The starting design was a 68-residue minibinder, set against a glycine N-acyltransferase-like protein from Percomorphaceae. Its first helix lay against a target helix and the target's C-terminal phenylalanines, while its second strand paired with the target's N-terminal strand.

Target sequence: MRVGKMRFDISHAPILKEVSSNRGINNRCYTAVRLLYLPDSTHLFKPAADSELESRISSLNLSHVDLVNTAWKFGGNKQGYRNIENLISNFPSCCITDGQGQPLSWILVYDYCALGLLYTLPEHRGKGYAKVLVSAMAKRLHSQGYPVYCFIEEENDTSYKLFKNLGFIEEPSYRAAWLEFNF

Starting design: ERRVRELNLDSEEEVAEVLRETAEEFLDLIEETGENLEMDVIIIRFRDEDGNLKYRARITISPDDDDN

Folding the sequences together gives this model.
Amino acid sequence: MRVGKMRFDISHAPILKEVSSNRGINNRCYTAVRLLYLPDSTHLFKPAADSELESRISSLNLSHVDLVNTAWKFGGNKQGYRNIENLISNFPSCCITDGQGQPLSWILVYDYCALGLLYTLPEHRGKGYAKVLVSAMAKRLHSQGYPVYCFIEEENDTSYKLFKNLGFIEEPSYRAAWLEFNF
Amino acid sequence: ERRVRELNLDSEEEVAEVLRETAEEFLDLIEETGENLEMDVIIIRFRDEDGNLKYRARITISPDDDDN
Repeated sequence: MRVGKMRFDISHAPILKEVSSNRGINNRCYTAVRLLYLPDSTHLFKPAADSELESRISSLNLSHVDLVNTAWKFGGNKQGYRNIENLISNFPSCCITDGQGQPLSWILVYDYCALGLLYTLPEHRGKGYAKVLVSAMAKRLHSQGYPVYCFIEEENDTSYKLFKNLGFIEEPSYRAAWLEFNF
Repeated sequence: ERRVRELNLDSEEEVAEVLRETAEEFLDLIEETGENLEMDVIIIRFRDEDGNLKYRARITISPDDDDN
């Protein structure tokens, strides 16, 4: 049995269901994520500022691939390792470290340019790391002319509130969903 | 390995056409290769400097690449 998974705007579900029906392929649709973005106007952006934390921001490097892969919900395997290696090598990342350079919290950018893989070690949560990291990455991407956006699982209220408080807005016409094709 | 395609589109009709074509190509690729694949279709709506509604599509296909 072969499986194809497609993330798409749920408003287009009829098109995709027609494609699968014409081929006699079963499908199942999951509503998975909301799209949040910073508008082109930066007046809604409310970046978190903390000079101490900002002084501890650095980029991830290849010695951090195992750590990030292990913390990733869909990682911890060989495919995840290669995925994280590629992202760290080729796309922007930010982390906050302890005094010895060990990452305590980080954020990456997926190869499709969305913010993601935001994580803080459990014992270091509640210290404002995530909001500072999102703010720093958003500023970097914006200054480079990239759109600033992310996908947040519907059940993840913590991340949703975090991004909303920084000035991200939800695109109401876009609800990302997953469609699974089973051959 | 990864396939990424970016498009600028001018209407919902163009978006629908691209989505259908892309879905057909994706399913063809799975049938031809016998591999499990994932595709991510991100469509962002925005207004340009003249106020016209525009669409940016980014399409990423991620094959299972155990041989790399």

All structures and outcomes here were predicted by computer, not measured. Changes always refer to binder residues, and each round was built on and compared with the best design so far.

In round 1, E31P + N36H + L37A was predicted to be harmful to binding. E31, in the first helix, had made a salt bridge with target R23, while N36 and L37 had hydrogen-bonded to the backbone of the target's strand. The variant could not be placed reliably. Proline may have disrupted the helix, though any of the changes could have contributed.

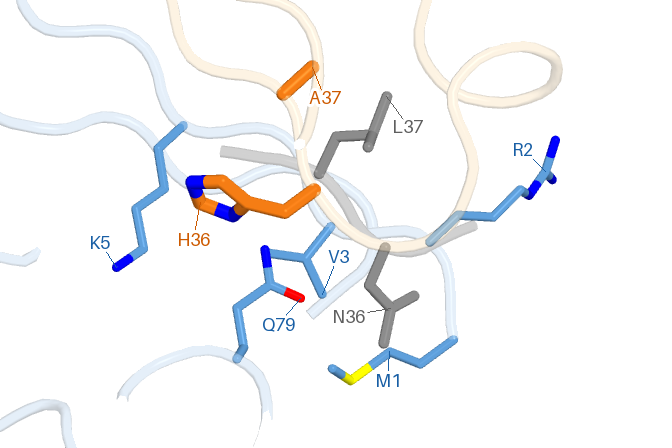
L37A and N36H near target R2, V3 and K5, with old side chains gray, new ones orange and target residues blue. Here and below, any dashes link polar atoms that lie close in one sampled model; the description keeps to bonds found in a majority of the models.

Round 2 tried A16Y + L19R + F26L in the first helix, and the predicted call was worse. A16 had grazed target I15, L19 had nestled against target H12, I15 and L16, and F26 had covered target G4, K5 and F181. No dependable pose emerged. Charged arginine seems a poor match for that largely greasy patch.

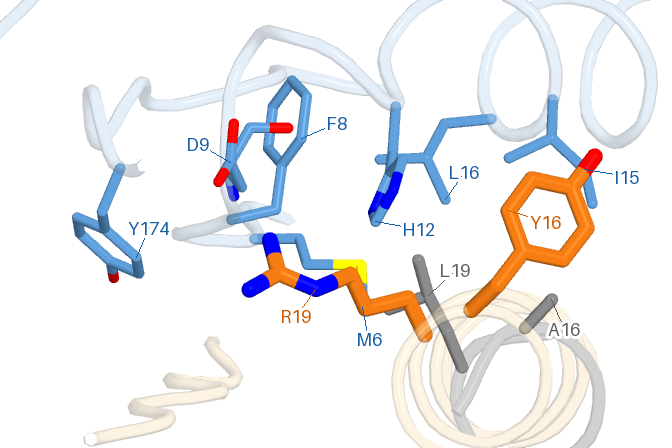
L19R and A16Y near target H12, I15 and L16.

The expected consequence of E24D + I30K + N36D, in round 3, was weakened binding. E24 had paired with target R23, I30 had rested on target R2 and F183, and N36 on target V3. The new arrangement was uncertain, but lysine might have been repelled by target R2, and aspartate has less reach than glutamate.

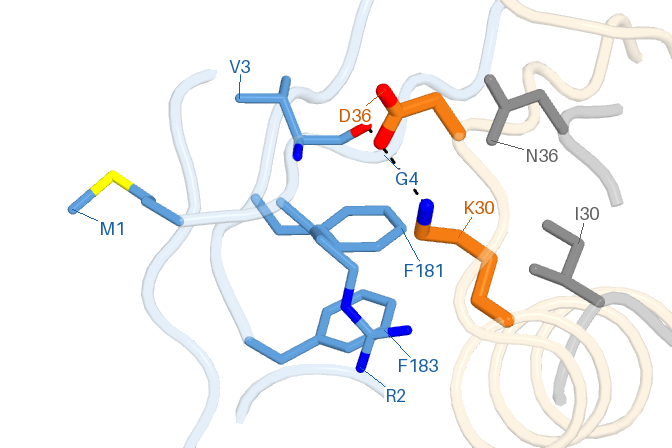
I30K and N36D near target R2, V3 and F183.

In round 4, the model estimated that E1D + D40K + V41L + N68D diminished binding. Both chain ends let go of target R82, and binder R2 lost its salt bridge to target D111. On the second strand, K40 lay against target R7 and W178, putting like charges together where a salt bridge had been. L41 kept its backbone pairing with target R7 but lost V41's contacts with target M6 and Y174.

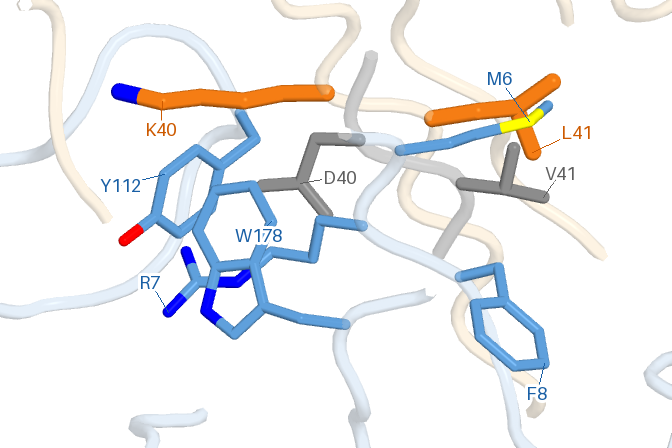
V41L and D40K near target M6, R7 and W178.

Round 5's R20Y + F26D + L27Q + G34D was predicted to be very harmful. R20 had bridged to target E18, F26 and L27 had shared target F181, and loop residue G34 had brushed target R2. With no reliable pose, one can only infer that making the helix's hydrophobic face polar was costly.

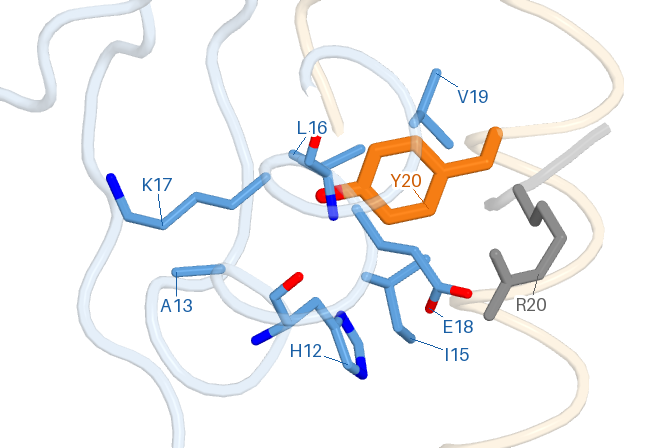
R20Y laid onto the earlier design's pose, near target I15 and E18.

For A23V + D28V + E38D + D66E, in round 6, the computed call was worse. A23 had sat against target V19, E38 against target W178, and D66 loosely near target Q79. The pose became uncertain. Valine could not have kept D28's salt bridge to target R23, which may be part of the reason.

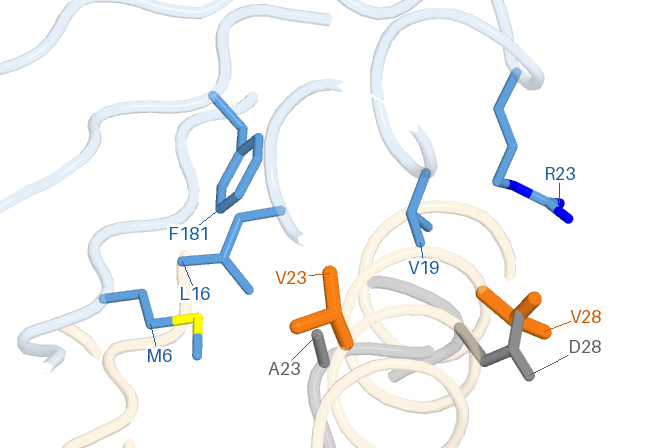
A23V and D28V near target V19 and R23.

Round 7 brought I30V + E31D + I44A + D65N, with weakened binding as the predicted consequence. V30 kept target F183 but lost target R2, and D31 traded target R23 and F183 for a salt bridge with that arginine. A44 no longer reached target Y149, and binder F26 slipped off target F181. N65 found target Q79, but the shorter side chains seem to have given up too much packing.

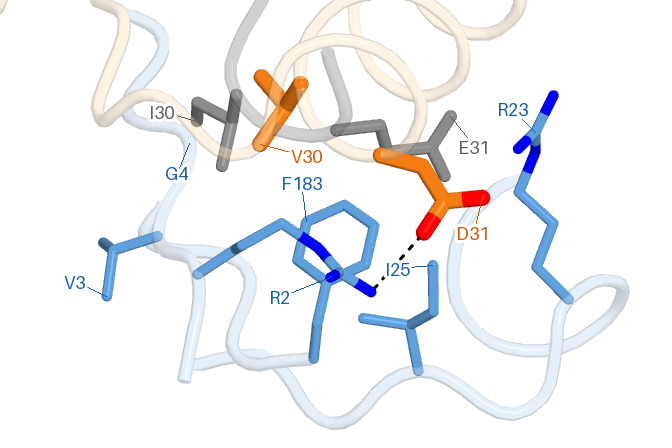
I30V and E31D near target R2, R23 and F183.

The model estimated that round 8's L19V + N36S + E38I + I42T boosted binding. S36 preserved the hydrogen bond to the backbone of target V3, and I38 offered target W178 a nonpolar partner, plausibly a better one than glutamate. Yet binder V19 retained only target H12, and T42 only target F151, so the contacts do not readily explain the gain. All four changes were carried forward.

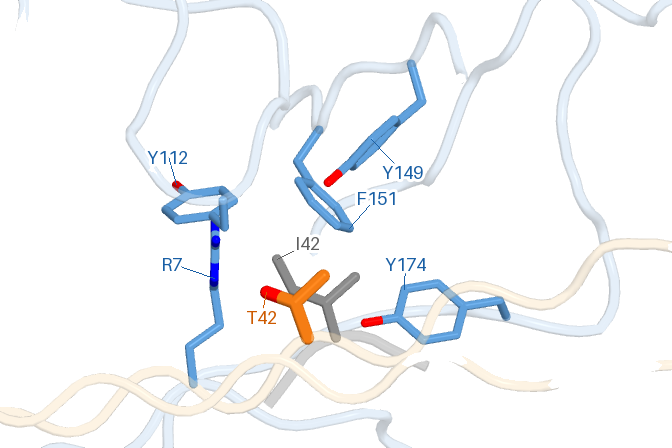
I42T near target Y112, Y149 and F151.

In round 9, F26L + I38G + I43M was predicted to harm binding. L26 only skimmed the surface that phenylalanine had covered, G38 gave up target W178, and M43, like the isoleucine before it, made only glancing contacts. Glycine may also have loosened the pairing strand.

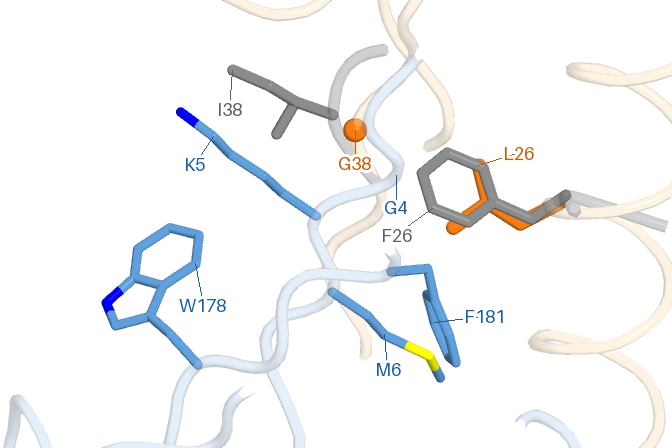
F26L and I38G near target K5, W178 and F181.

Round 10 tested L27Y + S36T + R45E, and the predicted call was worse. Y27 spread further than leucine, reaching target M6, V19 and I25 and hydrogen-bonding to target S20. But T36 lost the hydrogen bond to target V3, E45 lost arginine's salt bridge to target D9, and binder I38 left target W178. Gains on the helix apparently failed to offset losses along the strand.

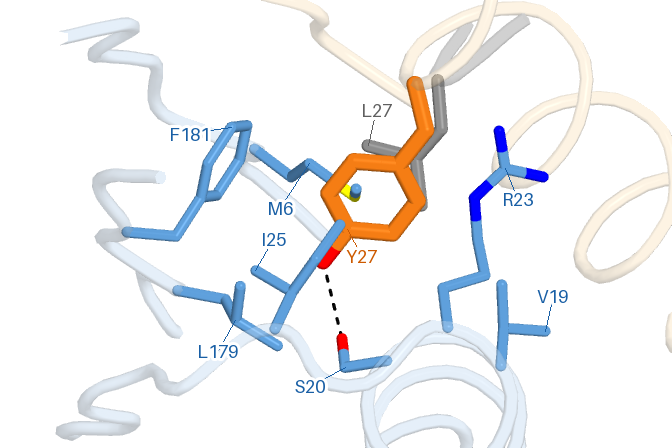
L27Y near target V19, S20, R23 and F181.

The modelled consequence of R20P + E31I + I38F + M39K, in round 11, was greatly weakened binding. R20 and E31 had formed salt bridges with target E18 and R23, while I38 and M39 had leaned on target W178 and M6. No trustworthy pose was found. Removing both charges and putting proline in the helix are plausible causes.

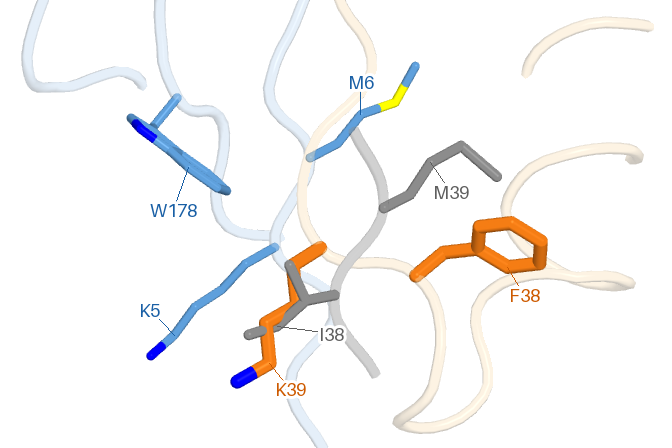
M39K and I38F laid onto the earlier design's pose, near target K5, M6 and W178.

In round 12, the model estimated that V15Q + V19D + G34D sharply diminished binding. Both valines had faced target H12, V15 only lightly, and G34 had been close to target R2. The variant had no clear placement. Position 19 may dislike either charge, although G34D appeared in round 5 too and could share the blame.

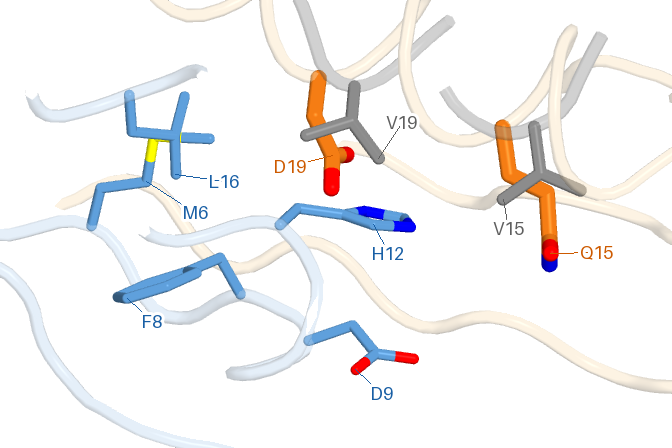
V19D and V15Q near target H12 and L16.

For predicted binding, round 13's F26L + D64W + D65N was essentially inconsequential. L26 held target F181 but not G4 or K5. In the tail, W64 lay on target K5 without aspartate's salt bridge, and N65 lost a faint contact with target Q79. Leucine at 26 was evidently tolerable in this company, but the changes were not kept.

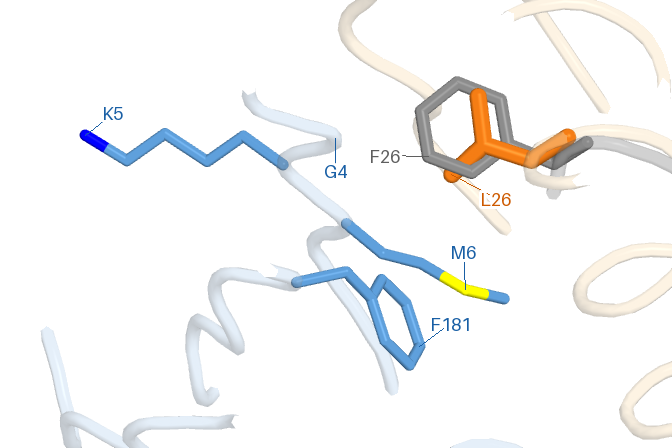
F26L near target G4, K5 and F181.

Round 14 combined A23G + M39A + I44F, and the computed call was better. G23 loosened its contact with target M6, while binder F26 gained that residue and binder V19 and L27 gained target L16 and V19, respectively. A39 kept methionine's backbone pairing and its contact with target M6. F44 lost target Y149 and found no steady partner. Smaller side chains may have let the helix settle closer, and all three changes were carried forward.

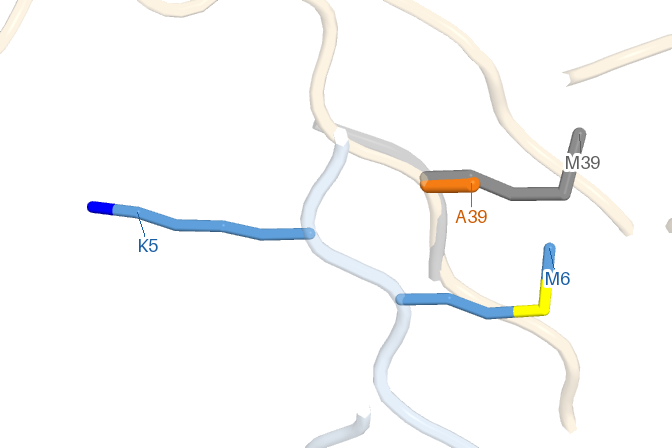
M39A near target K5 and M6.

The predicted consequence of round 15's D40N + R58F + T60V was greatly strengthened binding. N40 exchanged the salt bridge with target R7 for packing on target Y112 and a hydrogen bond to target Y149. Positions 58 and 60, on the third strand, had lacked steady contacts. Now F58 lay against target C113, P147 and Y149, and V60 against target Y112. Binder T42 and F44 also reached target L35 and Y37, respectively. The sheet seems to have found a hydrophobic surface to cover, though no single change can be credited. All three were kept.

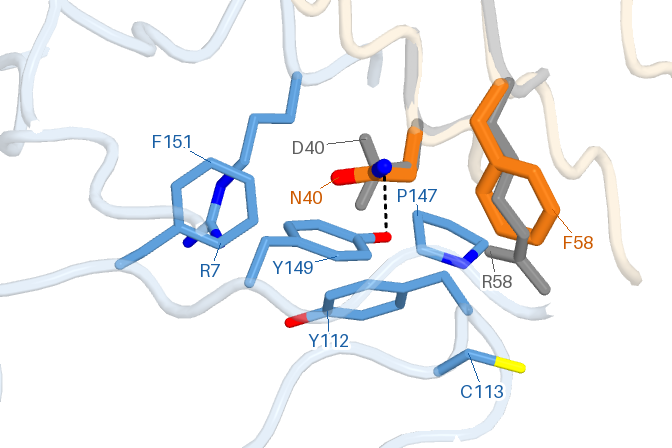
R58F and D40N near target Y112, C113, P147 and Y149, with the old binder laid onto the new pose.

That design was the best overall, with a confidently modelled interface and far better predicted binding than the start.

Final design: ERRVRELNLDSEEEVAEVVRETGEEFLDLIEETGESLIANVTIFRFRDEDGNLKYRAFIVISPDDDDN

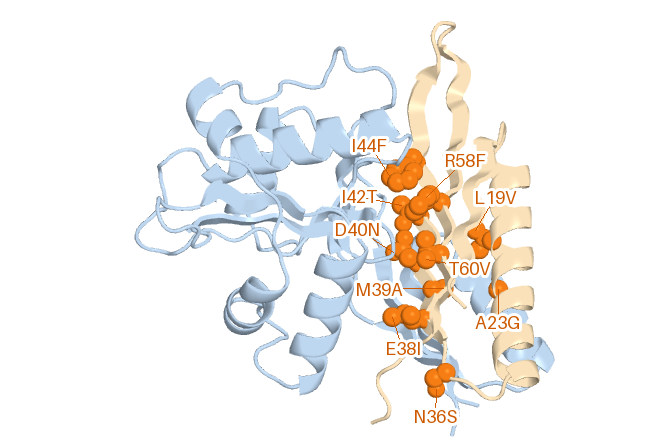
The final complex, with the target pale blue, the binder pale orange and side chains that differ from the start as orange spheres.

The predictions favor a binder whose positions 37, 39 and 41 pair through their backbone with target V3, K5 and R7. Alanine suffices at 39, with serine at 36 for a hydrogen bond and isoleucine at 38 against target W178. On the helix, they favor nonpolar residues at 19, facing target H12 and L16, and at 26, 27 and 30, over target F181 and F183. Around these, acids at 24, 28 and 31 meet target R23, while arginines at 20 and 45 meet target E18 and D9. On the sheet, they favor neutral, polar N40 and T42 alongside hydrophobic F44, F58 and V60, together covering target L35, Y37, Y112, P147 and Y149.

Since every change came in a group, the cautions are inferences. The predictions argue against proline in the helix, charges on its nonpolar face, glycine in the pairing strand and breaking the salt bridges to target R23, E18 and D9.